Substitutions in a minibinder against a Bifidobacterium PemK/MazF family toxin

A binder for this site has to satisfy several kinds of chemistry at once. A helix presents positively charged arginines among small polar and hydrophobic residues, while a nearby loop and strand offer aromatic rings, a proline and backbone groups able to form hydrogen bonds. Covering hydrophobic surface is favorable, but polar groups that lose their water need new partners. The target is a PemK/MazF family toxin of a type II toxin-antitoxin system from an unclassified Bifidobacterium, and the sequence used may be one domain of it.

Target sequence: MVMQFFKGDVICTDFHPPKGHEQTKRRYAVVISNDDFNKECNLQIVCPISNGNNGFPLHFNIEDSLLNGHDAKYGKVSGFVQVEQMKSFDLNARDTEYIGRLSPVMMRRLTSAALSCLY

Starting binder, 90 residues: GRATENQARVMLRALFDHPEDAGDEYYDFIESLFLSEDAADRKIAKLATVVAAAVVNLGPEEVTVATVRAQAEKFFKSEKMLDLLEDLLR

Here is the predicted structure of the unmutated complex.
Amino acid sequence: MVMQFFKGDVICTDFHPPKGHEQTKRRYAVVISNDDFNKECNLQIVCPISNGNNGFPLHFNIEDSLLNGHDAKYGKVSGFVQVEQMKSFDLNARDTEYIGRLSPVMMRRLTSAALSCLY
Amino acid sequence: GRATENQARVMLRALFDHPEDAGDEYYDFIESLFLSEDAADRKIAKLATVVAAAVVNLGPEEVTVATVRAQAEKFFKSEKMLDLLEDLLR
């Protein structure tokens, strides 16, 4: 069954497919691509979540913004959304797990930050 | 333009007075300016975006013009942009 992803979804997926016997690295990310893009394309644009805090304005702490989320089997969801590190993935072609959604206010912040990289 | 700068000052003052209340009106303003034909408006949109991000990152009790400028220095290399930011926040 093909999963449908929406803007604001927090997911966990393999960022680097394994080579040979290497282990995969799983990371949390937020879907920033809009719902029409996600529906009509095989790719999603995501921003990774990392634990580093360097105070860079495009890095947003997700604490308190995660709605309906639960601790994934990989631990409590925490960290900073790194908007400038956005990537394009085929999330259905990866072992992707839905985690939750970010609040609408946080998505407004992330969208504005992404726009600031493009204009 | 000058009308955009005046509106930006109003929006930024409201953000500083109630950092927890930044909502749809603030981001509607920012997003509309990114579509403007006037490059000055687009610069204001970038400034407003970075200020909002800095305010969120600092938390309400640490928000001042100086602390926001310090956060913005990690994003903007242009002294002209940083000076405009301070002018809009005053």

Every structure here is predicted, and every binding verdict is computed from those models rather than measured.

At the start, binder helix 2 lies along the target helix. Its D24, D28 and E31 form salt bridges with target R108, and its Y27 and F34 supply aromatic packing. Binder helix 3 reaches from target Y119 to target P57 and F60, and F75 on binder helix 4 rests on the target's F56, P57 and L58. Each round makes one or more substitutions in the working design, meaning the best so far, and is compared with it. Substitutions always refer to the binder.

Round 1. E31L is likely a setback for binding. Binder E31, on helix 2, forms a salt bridge with target R108 and packs against target L115. Leucine might suit that hydrophobic neighbor, but it has no charge to offer the arginine, and the variant cannot be placed on the target with confidence. The ion pair probably matters more here than extra hydrophobicity. The working design keeps E31.

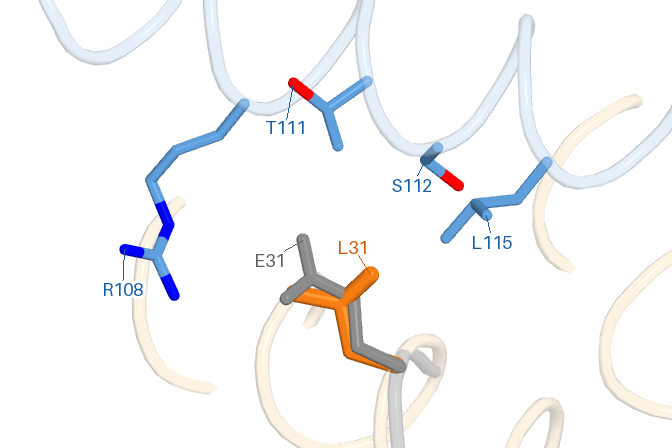
E31L near target R108, T111, S112 and L115, with the old side chain in gray, the new one in orange and the target's residues in blue. The close-ups each come from a single predicted structure, whose polar contacts are dashed; some don't hold up in repeat predictions, and the text doesn't count them.

Round 2. If I had to sum up the prediction for F34L in a word, it'd be worse. Binder F34, a turn further along helix 2, lays its ring against target L115, S116 and Y119. Leucine is still hydrophobic but is smaller and lacks a flat face, and no reliable arrangement of the complex emerges with it. This suggests that the patch needs the shape and reach of a ring. F34 stays.

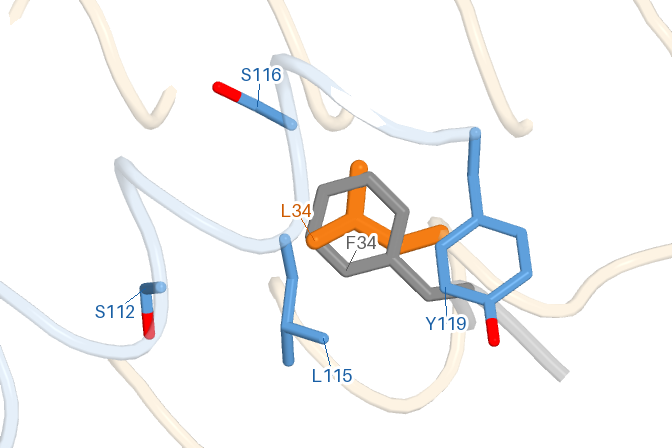
F34L beside target S112, L115, S116 and Y119.

Round 3. I'd call Y27L a predicted loser for binding the target. Binder Y27, also on helix 2, packs against target R108, R109 and S112. An aromatic ring is a good neighbor for arginine, since it can cover the carbon chain and interact with the charged tip. Leucine can do only the first, which may be why the modelled complex becomes uncertain. The substitution is dropped.

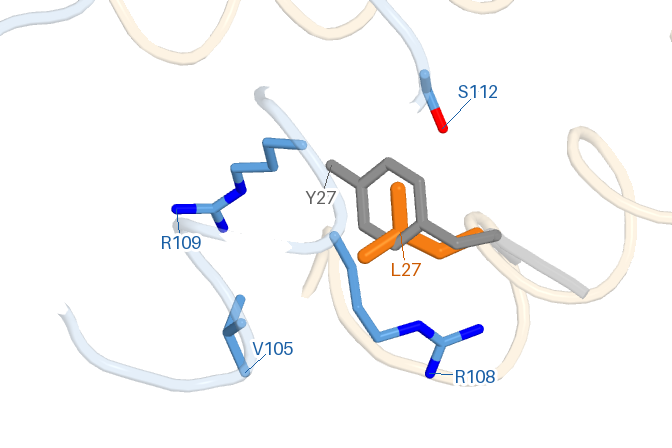
Y27L among target V105, R108, R109 and S112.

Round 4. F34K/L35I is likely, relative to the working design, detrimental to binding the target. Lysine puts a flexible, charged chain where binder F34 covers target L115, S116 and Y119, while isoleucine replaces binder L35, which only grazes target Y119. The model finds no trustworthy placement for the variant. Losing the ring is a plausible cause given round 2, but the substitutions cannot be judged separately, and neither is kept.

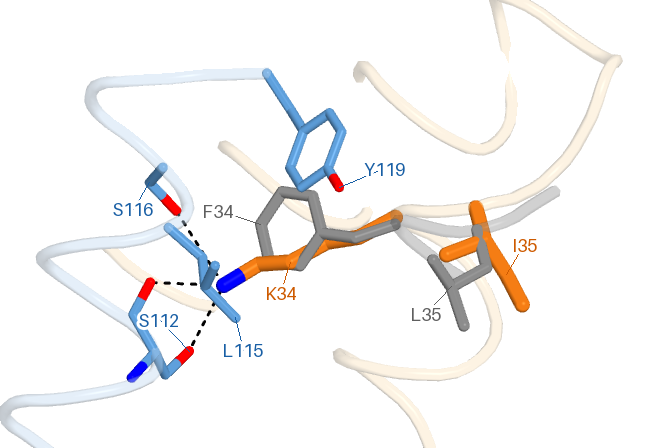
F34K/L35I with target S112, L115, S116 and Y119.

Round 5. The short version for Y27A: likely worse binding. Alanine cuts the side chain back to a methyl group, removing the ring that lies against target R108, R109 and S112. As with leucine, the binder's position on the target becomes doubtful. Since both a small and a larger aliphatic residue fall short, the tyrosine itself appears to be valuable. The working design is still the starting sequence.

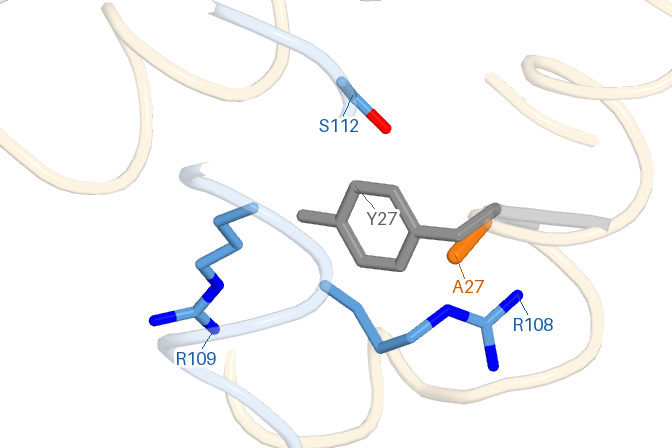
Y27A facing target R108, R109 and S112.

Round 6. V56W is likely an improvement in binding. Binder V56, on helix 3, packs only against target R109. Tryptophan keeps that contact, extends to target M106 and forms a hydrogen bond with the backbone of target N61. Next door, binder N57 also gains a hydrogen bond to that residue's backbone. The indole seems well matched to a place between the target's helix and strand, offering a broad face for packing and an NH for a backbone carbonyl. This variant becomes the working design.

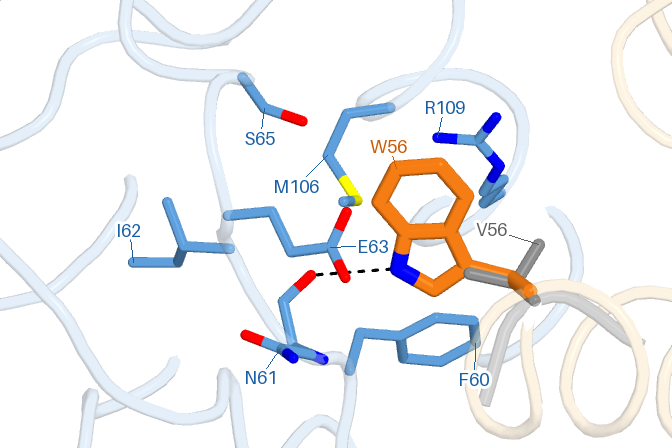
V56W with target F60, N61, E63, M106 and R109 among the surrounding residues.

Round 7. If I had to sum up A22R in a word, it'd be neutral, as far as predicted binding goes. Binder A22 sits in a loop and just brushes target V105, and the arginine makes no consistent contact with the target. Elsewhere, binder K74 picks up a hydrogen bond to the backbone of target N54, without a clear overall gain. A long charged side chain at this edge probably just stays in solvent. The working design retains A22.

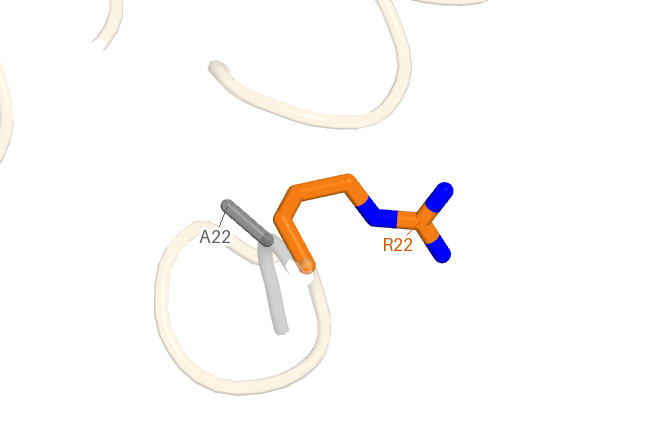
A22R, with no target residue near enough to be drawn.

Round 8. I'd call F16L/F34Y a predicted winner for binding the target. Binder position 16, on helix 1, has no stable contact with the target as either phenylalanine or leucine. At binder position 34, tyrosine packs against target L115, S116 and Y119, just as phenylalanine does. Keeping the ring fits the earlier rounds, but the unchanged contacts do not explain the gain. It could come from the new hydroxyl, from an effect of L16 on the binder's fold, or from both. The pair is carried forward together.

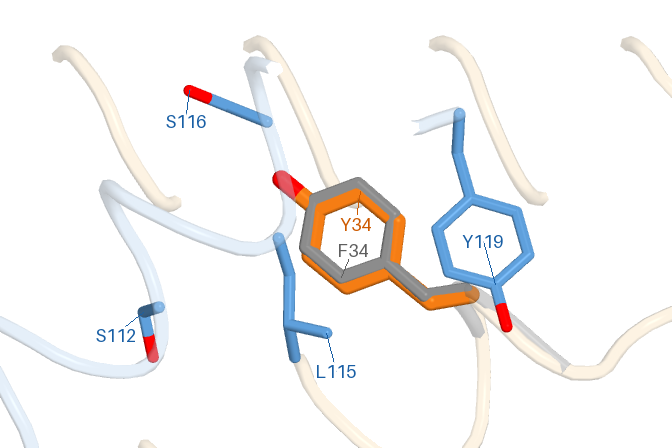
F34Y against target S112, L115, S116 and Y119.

Round 9. N57Q is likely, relative to the working design, detrimental to binding the target. Binder N57, on helix 3, hydrogen-bonds to the backbone of target H59 and N61. Glutamine carries the same amide on a longer chain and bonds instead to the backbone of target G55 and F56. Binder W56 loses its packing on target F60 while gaining some on target E63, and the backbone of binder Y27 gains a hydrogen bond to target R108. These new contacts apparently do not compensate, which suggests that asparagine has the length to suit the strand. N57 stays.

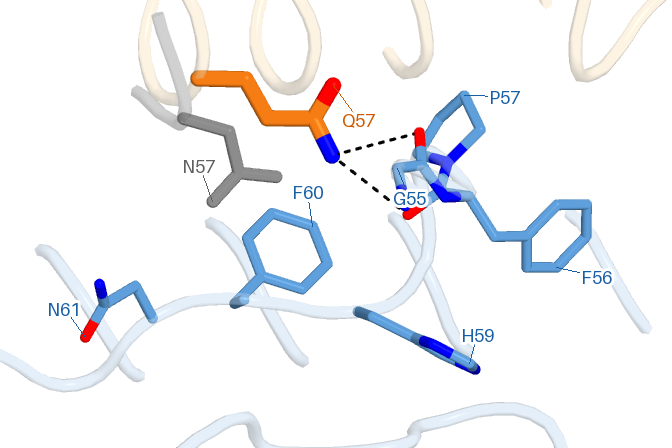
N57Q alongside target G55, F56, P57, H59, F60 and N61.

Round 10. The short version for I30M: likely worse binding. Binder I30, on helix 2, makes only glancing contact with target S112. The longer methionine packs against that serine, and binder W56 again reaches target E63. The contacts do not account for the decline, though a small polar serine may offer little reward for pinning down a flexible hydrophobic chain. The substitution is discarded.

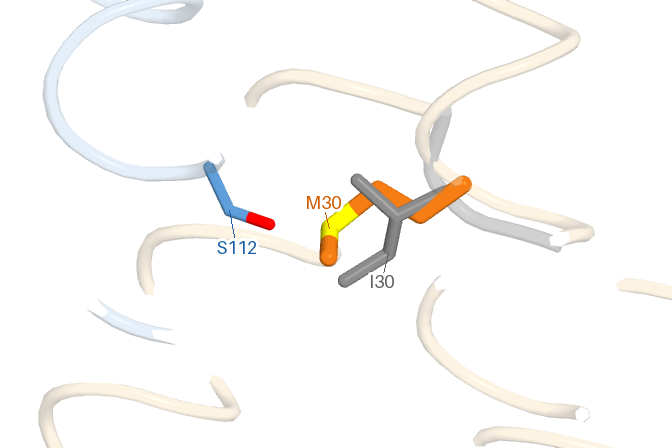
I30M next to target S112.

Round 11. Y27K/F75W is likely a large setback for binding. Lysine removes the ring of binder Y27 and brings positive charge close to target R108 and R109. Tryptophan enlarges binder F75, on helix 4, where it meets target F56, P57 and L58. No dependable model of the complex results. Charge repulsion and crowding are both reasonable suspects, and although the other substitutions at binder position 27 also fare poorly, this round cannot divide the blame. Neither substitution is kept.

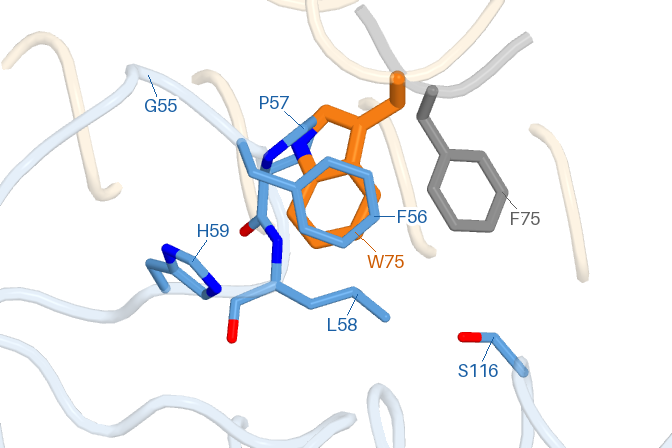
F75W, with the variant laid onto the earlier design's pose, near target G55, F56, P57, L58, H59 and S116.

Round 12. If I had to sum up the prediction for A22I/V50A in a word, it'd be worse, and by a wide margin. Isoleucine adds branched bulk to the binder loop near target V105, while alanine trims binder V50, on helix 3, which packs against target P57. The variant has no convincing placement on the target. Because binder position 22 tolerates arginine, lost packing on the proline is a tempting explanation, but isoleucine could strain the loop in ways that arginine does not. The working design is unchanged.

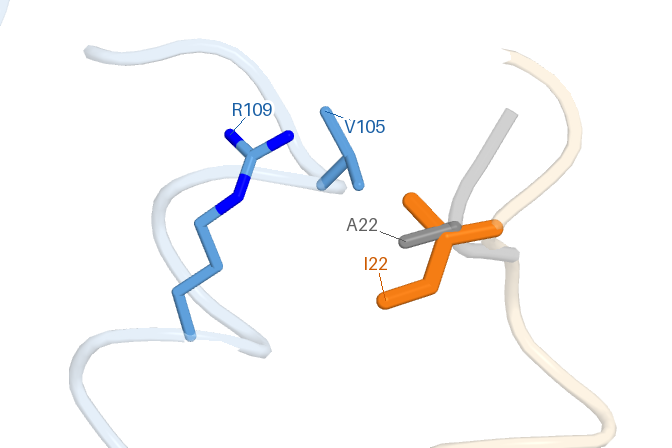
A22I near target V105 and R109.

Round 13. I'd call K46P a heavy loser for predicted binding to the target. Binder K46, on helix 3, hydrogen-bonds to the backbone of target Y119, the last residue of the target sequence. Proline cannot supply that bond, and it also tends to distort helices because it lacks a backbone NH. Either effect could explain why the binder no longer settles clearly onto the target. K46 stays.

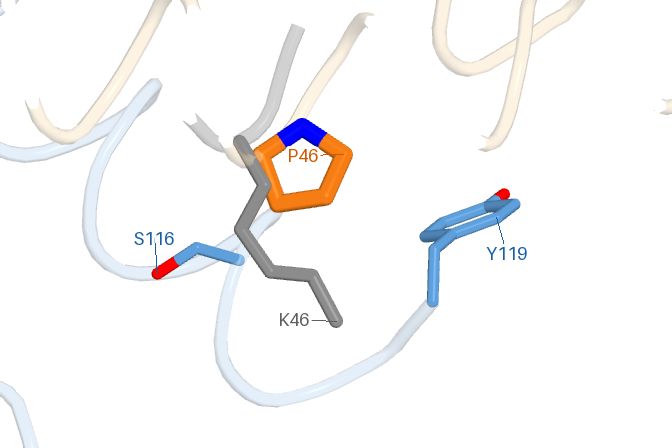
K46P by target S116 and Y119.

Round 14. F75M is likely, relative to the working design, beneficial for binding the target. Methionine packs against target F56, P57 and L58, the same residues that the phenylalanine touches, so the identity of the contacts does not explain the gain. One reading is that a slim, flexible hydrophobic chain follows the contour of this loop better than a rigid ring. M75 joins the working design.

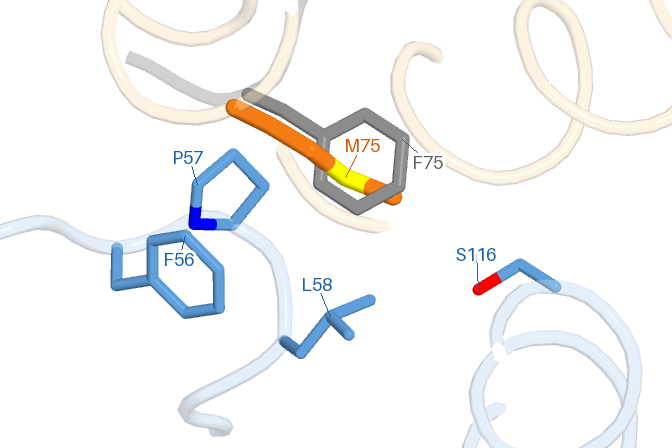
F75M against target F56, P57, L58 and S116.

Round 15. The short version for K74R/M75Y: likely worse binding. On binder helix 4, arginine keeps the lysine's packing on target G55 and adds a hydrogen bond to the backbone of target N54. Tyrosine keeps the packing on target F56, P57 and L58 and adds hydrogen bonds to the side chain and backbone of target S116. Extra hydrogen bonds need not help, since they replace bonds to water and may demand a strained fit. The return of a ring at binder position 75 could be the cost, but the arginine is not tested alone. The working design keeps K74 and M75.

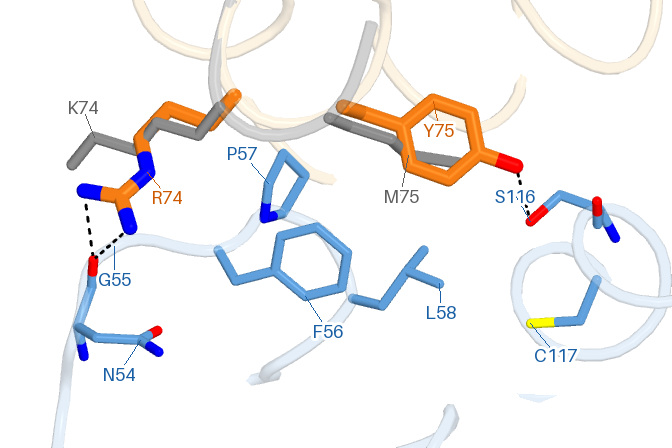
K74R/M75Y with target N54, G55, F56, P57, L58 and S116 among the nearby residues.

Round 16. Q71F is likely an improvement in binding. Binder Q71, on helix 4, only skims target G55 and P57, whereas phenylalanine packs against the proline. Aromatic faces pair well with proline rings, so the gain plausibly comes from turning a loose polar contact into a close nonpolar one. Binder W56 also gains packing on target E63, but that contact appears in rounds 9 and 10 too and does not by itself signal a better design. F71 is carried forward.

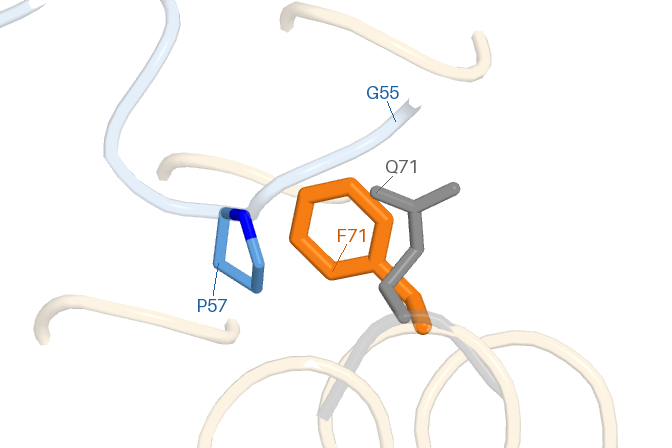
Q71F beside target G55 and P57.

Round 17. If I had to sum up the prediction for E31H in a word, it'd be worse. Histidine packs against target T111, S112 and L115 and hydrogen-bonds to S112, but the glutamate's salt bridge with target R108 is gone. Leucine and histidine are chemically quite different, yet both lack the negative charge and both do worse. This supports the inference that the ion pair is what counts at binder position 31. The glutamate stays.

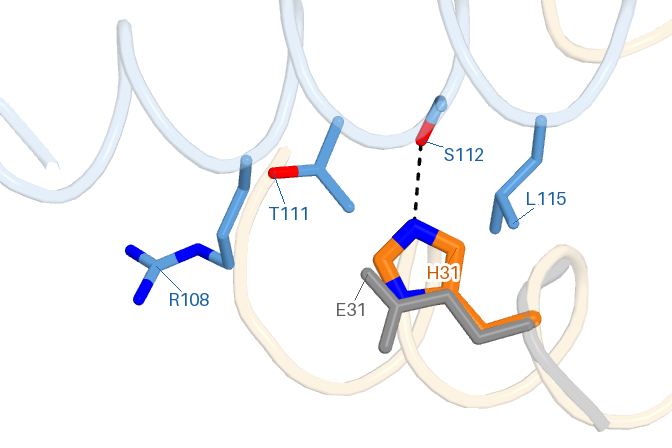
E31H among target R108, T111, S112 and L115.

Round 18. I'd call K46L a predicted loser for binding the target, and a big one. In the working design, binder K46 packs against target S116 as well as bonding to the backbone of target Y119. Leucine offers nonpolar surface but no side-chain hydrogen bond donor, and the complex can no longer be modelled with confidence. Leucine is comfortable in helices, so helix distortion is an unlikely common cause for this result and that of K46P. The lysine's charged tip is the more probable requirement, and K46 is retained.

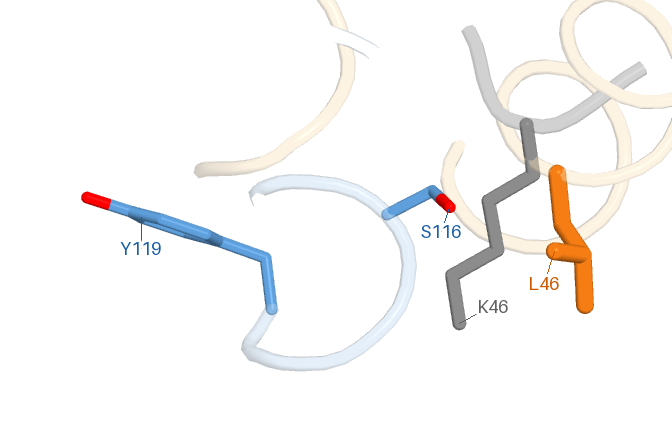
K46L near target S116 and Y119.

The best design overall is the one from round 16, carrying F16L/F34Y/V56W/Q71F/F75M. It is predicted to bind far better than the starting design, and its interface is modelled with confidence.

Final binder sequence: GRATENQARVMLRALLDHPEDAGDEYYDFIESLYLSEDAADRKIAKLATVVAAAVWNLGPEEVTVATVRAFAEKMFKSEKMLDLLEDLLR

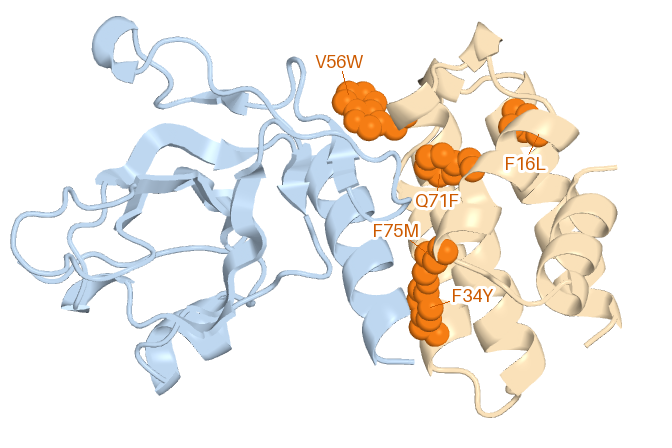
The whole final complex, with the target in pale blue, the binder in pale orange and the side chains that differ from the start as orange spheres.

Along the target helix, the predictions favor acidic side chains and aromatic rings. Binder D24, D28 and E31 pair with target R108, though only E31 is tested by substitution. Binder Y27 covers target R108, R109 and S112, and a ring at binder position 34 covers target L115, S116 and Y119. Binder K46 supplies a charged donor to the backbone of target Y119, while the untested binder R42 packs on that tyrosine and binder T49 on target S112 and A113.

Toward the target's strand and loop, the predictions favor a large tryptophan at binder position 56 and a short amide at 57, both bonding to the target backbone. They also favor nonpolar cover for target P57, supplied by binder V50, F71 and a flexible M75. They disfavor removing the charge at binder positions 31 or 46, giving up the rings at 27 or 34, and lengthening the side chains at 30 or 57. In these models, added contacts are no guarantee of a gain, particularly when they displace a salt bridge or a well-placed bond to the target backbone.